# Fitting a minibinder to a Clostridium helix-turn-helix protein

The site on this Clostridium helix-turn-helix domain protein posed a mixed chemical problem. Nonpolar side chains lay among positive charges and exposed backbone groups, so a binder had to cover greasy surface while compensating polar atoms for the water they lost.

Target sequence: MSKVTKQGIEVFTVGETAKILKSNTNTVYKLIREGKIQALKLGRLKVPAFEIERFLHDNLGQDLSEYIC

Starting minibinder, 86 residues: SPYNRAERVLAGNPEVEDLNEEAMNAAYQGRPKTARRVLKKLARKMRTKAQFRASRLLHRQLRKYGTISPEAHRIAMSVLNEGDAQ

Co-folded model of the target and the binder:
């Protein structure tokens, strides 16, 4: 199911991103700091749905345990 | 995980959860004056020692991994410890 907005793109907070990844916010902050996930600085950090999808696609089969908090 | 439990404690009150995320975002982005202001508001909304412990743990973790500055961490501990003492 598509999560299309008026602009065709949905964005998520750090907390929402963590829930989508079944992780925690500190891990997401670390992924953003280390450049593994790109965030928009719109007051708060927001991660577009397509960036979450790119992150998942690019890291299939990779051991990301160094980023897990 | 103590961090996952901390997040669940804060999620029990959506306003507290939202303010804690705002404070952590400000700290991450290098905005210590904003972080202080939001932390003071957060401290006024928290009602339990568990909530204060959860917020401190999450900020301490960010400091441990170098995600926030020593100044941002010191501000968070100061405001949260003062609020917890009320």
């Amino acid at each position: 199911m598509s999560k299309v907005t008026k602009q065709g793109i949905e964005v998520f907070t750090v907390g929402e991103t963590a829930k989508i990844l079944k992780s925690n916010t500190n891990t997401v902050y670390k992924l953003i700091r280390e450049g593994k996930i790109q965030a928009l600085k719109l007051g708060r950090l927001k991660v577009p749905a397509f960036e979450i999808e790119r992150f998942l696609h690019d890291n299939l089969g990779q051991d990301l345990s160094e980023y897990i908090c | 995980s103590p961090y996952n439990r901390a997040e669940r404690v804060l999620a029990g009150n959506p306003e507290v959860e939202d303010l804690n995320e705002e404070a952590m975002n400000a700290a991450y982005q290098g905005r210590p004056k904003t972080a202080r202001r939001v932390l003071k508001k957060l401290a006024r909304k928290m009602r339990t020692k568990a909530q204060f412990r959860a917020s401190r743990l999450l900020h301490r973790q960010l400091r441990k991994y170098g995600t926030i500055s020593p100044e941002a961490h010191r501000i968070a501990m100061s405001v949260l410890n003062e609020g917890d003492a009320q």

All structures and effects on binding described here came from computational prediction, not from measurement. Each variant was built on the current lead and compared with it, beginning with the starting design.

## 1. E22L+N25H

This pair in binder helix 2 was far less likely to bind, by the model. E22 had formed a salt bridge with target R44, while N25 had hydrogen-bonded to target Y29 and the L45 backbone. The variant could not be placed reliably, and neither substitution could be blamed alone.

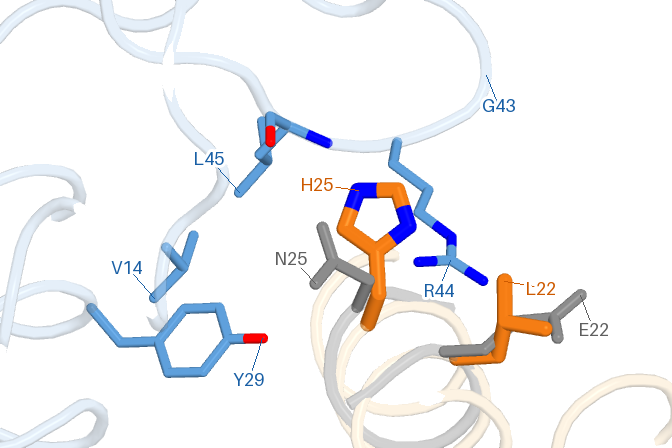
E22L+N25H near target Y29, R44 and L45, with old side chains gray, new ones orange and target residues blue. Only one of the repeated predictions is pictured each time, with dashes for its possible hydrogen bonds; the text follows the consensus of the predictions, so the two can differ.

## 2. E21L

E21L ranked lower. The helix 2 glutamate had hydrogen-bonded to target T13 and the backbone of V14 and G15. Leucine's side chain cannot do this, a likely cause, although its position in the complex was uncertain.

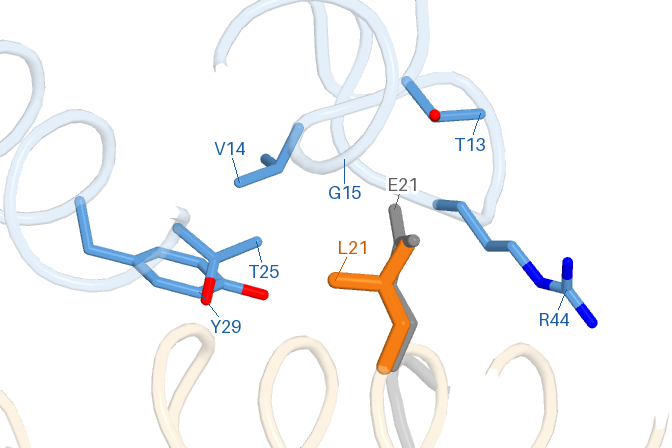
E21L beside target T13, V14 and G15.

## 3. Y28F+T67L

The pair came out ahead in the prediction and became the current lead. In helix 2, F28 lacked the tyrosine hydroxyl but kept the packing against target Y29, I32, R33 and L45. In a binder loop, T67 had touched only target Y29, whereas L67 also reached K30 and R33. Both new residues hydrogen-bonded to R33 through their backbones. Broader nonpolar coverage plausibly helped, though this variant could not apportion the credit.

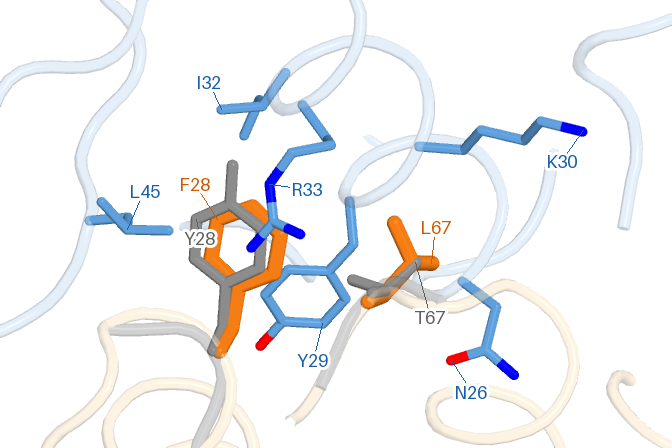
Y28F+T67L with target Y29, K30, I32, R33 and L45.

## 4. N25L+R31L

This combination was predicted to be severely damaging, and gave no trustworthy binding arrangement. Binder loop residue R31 had only grazed target G43, whereas N25 had hydrogen-bonded to target Y29 and L45. Losing the amide was therefore the likelier cause, though it was not isolated.

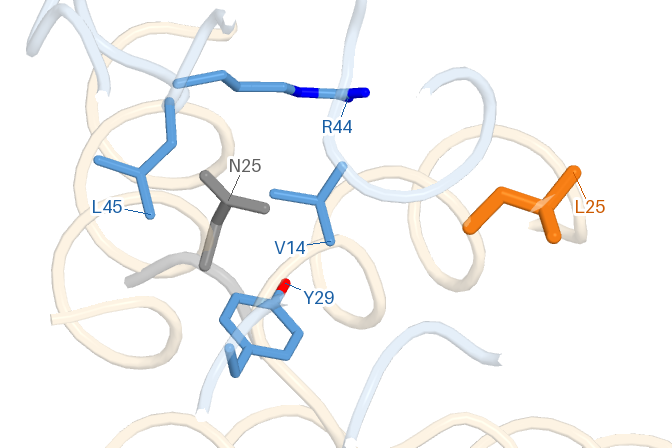
N25L, laid onto the earlier design's pose, near target V14, Y29, R44 and L45.

## 5. Q29M

Q29M was expected to be a stronger binder and was carried forward. The helix 2 glutamine had hydrogen-bonded to the backbone of target G43 and rested against L45. Methionine gave up that bond but touched both K41 and L45 of the target. Its long, flexible side chain probably suited the leucine and the hydrocarbon stem of the lysine.

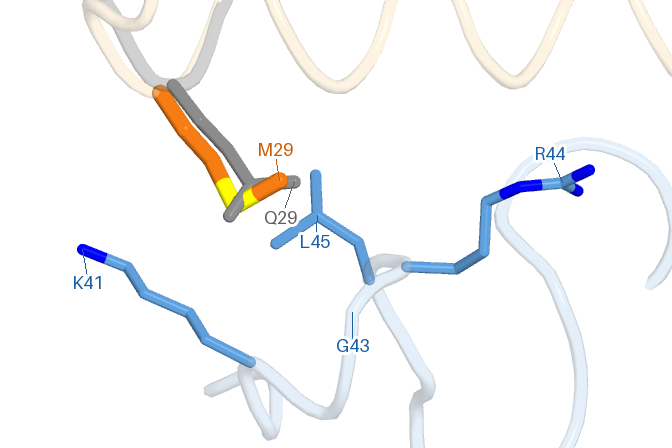
Q29M with target K41, G43, R44 and L45.

## 6. Y3L+F28Y

Together these came out behind in the prediction. In helix 1, L3 retained contact with target N24 and C69 and added N26. Binder Y28 lost the packing against target I32 and the hydrogen bond to R33. That cast suspicion on position 28, without separating the two effects.

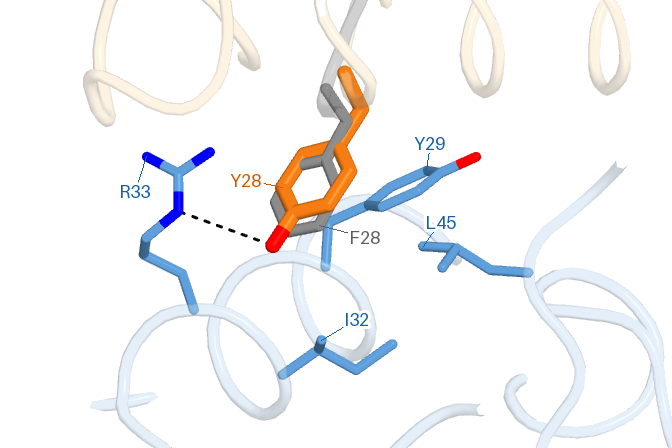
F28Y among target Y29, I32, R33 and L45.

## 7. M29N

With M29N, the design was less likely to bind, by the model. Asparagine only brushed target K41 and L45, where methionine had packed. It was probably too short and polar to cover that surface.

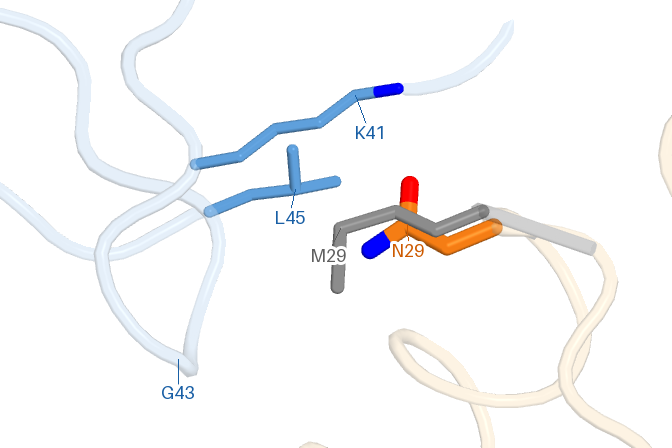
M29N near target K41, G43 and L45.

## 8. D18P

D18P ranked below the current lead. The aspartate's salt bridge to target R44 gave way to a glancing contact. The lost charge pairing could explain this, although proline may also have disturbed binder helix 2.

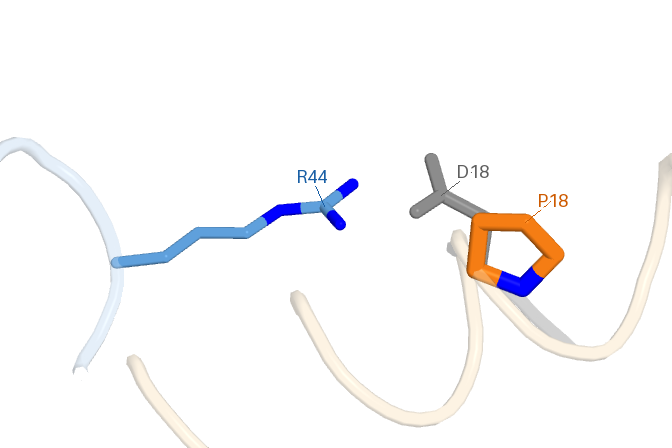
D18P beside target R44.

## 9. Y3V

Y3V was predicted to be tolerated, with no clear gain, and was not kept. Valine still touched target N24 but no longer reached C69, suggesting that this contact of the ring was dispensable.

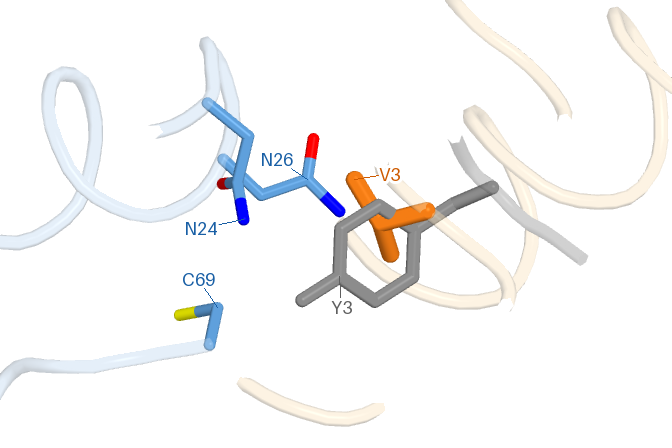
Y3V with target N24, N26 and C69.

## 10. M29I

The model expected a weaker binder from M29I. Isoleucine kept the contact with target L45 but lost K41. Nonpolar character alone was apparently insufficient, and the reach of unbranched methionine seemed to matter too.

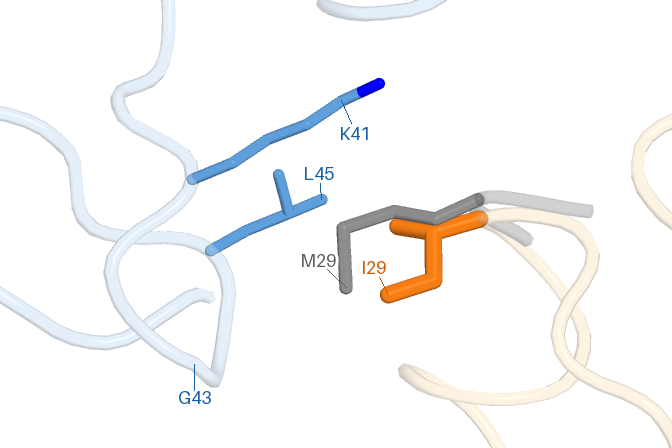
M29I near target K41, G43 and L45.

## 11. N25D

N25D was predicted to be advantageous and joined the current lead. Aspartate, shaped much like asparagine, preserved the hydrogen bonds to target Y29 and the L45 backbone and added a salt bridge to R44. That arginine also gained a salt bridge with binder E21 while losing one with E22. Adding a complementary charge without changing size probably accounted for the gain.

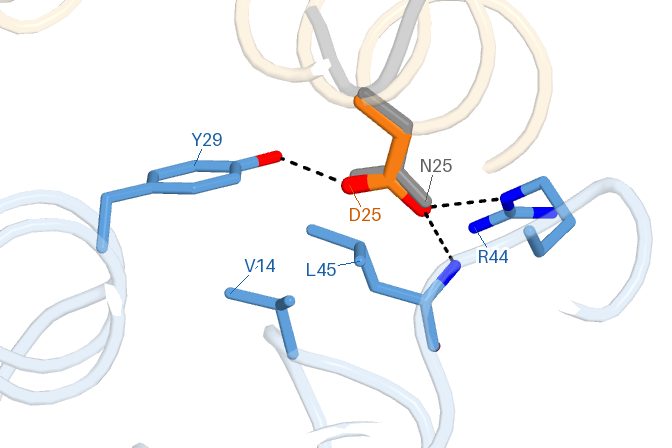
N25D with target V14, Y29, R44 and L45.

## 12. K45R

K45R ranked about level and was not retained. Neither side chain at this position in binder helix 3 made a lasting target contact, and the positive charge was conserved.

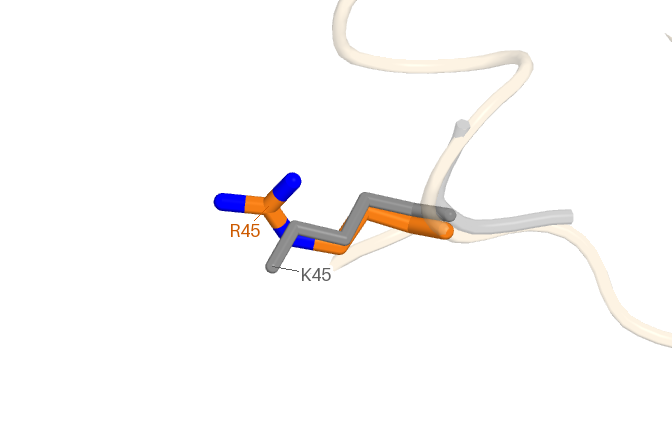
K45R on the binder, with no target residue close enough to draw.

## 13. D25P

D25P came out far behind in the prediction. Proline touched target Y29 and L45 but made none of the aspartate's hydrogen bonds or its salt bridge. Binder E21 also lost its links to target V14 and R44. The loss of this polar network was the likely cause, perhaps compounded by proline straining the helix.

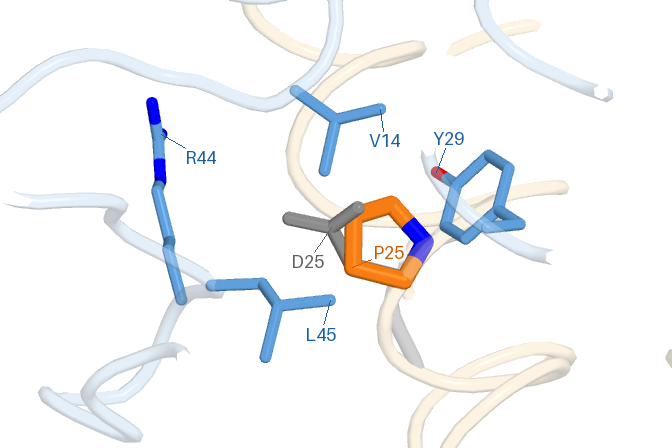
D25P near target V14, Y29, R44 and L45.

## 14. L62Y

L62Y was predicted to be damaging. The helix 4 leucine had lain against target Y29, whereas tyrosine met N26 instead. Binder D25 lost its backbone hydrogen bond to target Y29, and binder L67 its packing against target R33, suggesting that the larger ring unsettled its neighbors.

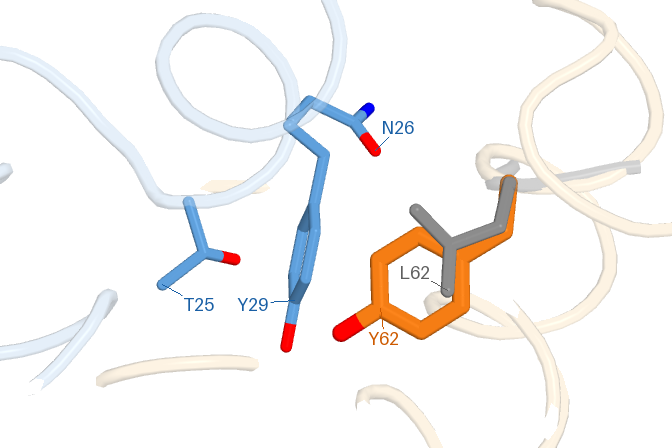
L62Y with target T25, N26 and Y29.

## 15. Y3N

Y3N left the ranking essentially unchanged, so the current lead stood. Like tyrosine, asparagine touched target N24 and N26 and hydrogen-bonded to N26, though the bond to target T25 disappeared. A small polar residue seemed adequate here.

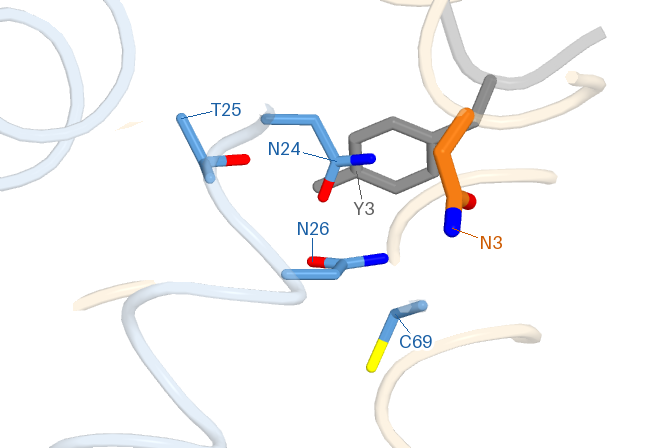
Y3N beside target N24, T25, N26 and C69.

## 16. Y65N

The Y65N variant was about as likely to bind, by the model, and was not adopted. In helix 4, asparagine kept the contact with target C69 and gained a hydrogen bond to N26, while binder N4 lost one to target N24. These changes may have offset each other.

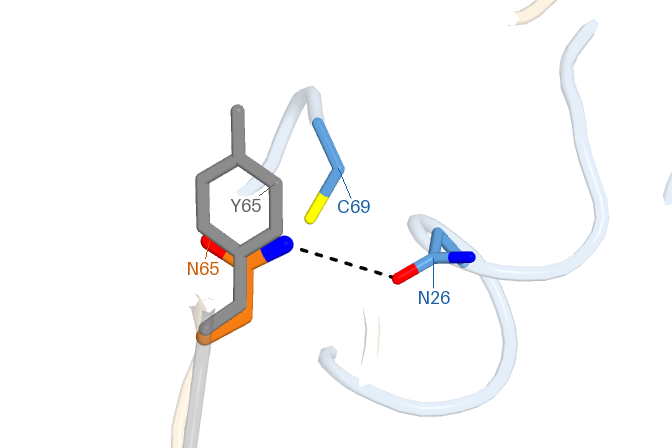
Y65N near target N26 and C69.

## 17. F28Y

On its own, F28Y ranked lower. Both rings packed against target Y29, I32, R33 and L45, but the hydrogen bond from the binder's backbone to R33 gave way to one from the tyrosine side chain to the R33 backbone. This isolated a preference for phenylalanine. The contacts did not clearly explain it, though stripping water from the hydroxyl may have cost more than its bond returned.

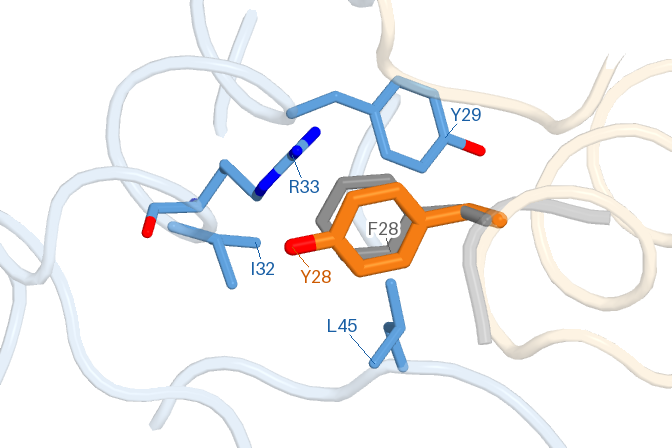
F28Y against target Y29, I32, R33 and L45.

## What the target wanted from a binder

The best design carried N25D+Y28F+Q29M+T67L and ranked far higher than the start.

Final sequence: SPYNRAERVLAGNPEVEDLNEEAMDAAFMGRPKTARRVLKKLARKMRTKAQFRASRLLHRQLRKYGLISPEAHRIAMSVLNEGDAQ

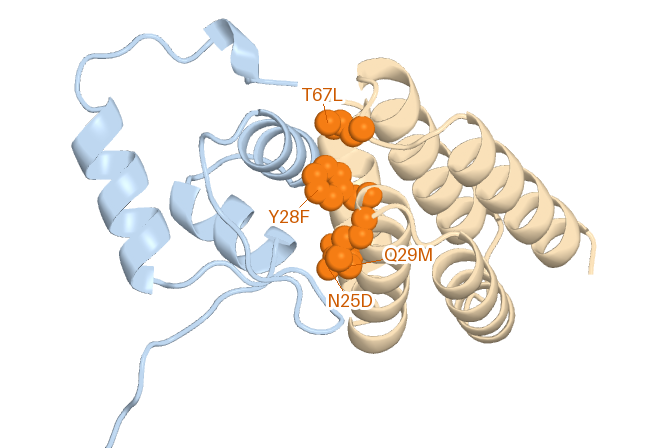
The whole final complex, with the target pale blue, the binder pale orange and side chains that differ from the start as orange spheres.

The predictions favored an interface carried by binder helix 2. Its acidic residues D18, E21 and D25 gathered around target R44, with E21 and D25 also bonding to the target backbone. Further along, the model preferred phenylalanine at 28 against target Y29, I32, R33 and L45, and a long, nonpolar methionine at 29 reaching target K41. Binder leucines 62 and 67 added packing on target Y29, although T67L was never tested alone. Binder positions 3, 45 and 65 tolerated the single substitutions tried.

The predictions disfavored proline at binder positions 18 and 25, leucine at 21, tyrosine at 28 or 62, and shorter side chains at 29. Histidine and leucine at 25 also appeared unsuitable, though each was tested only alongside another substitution.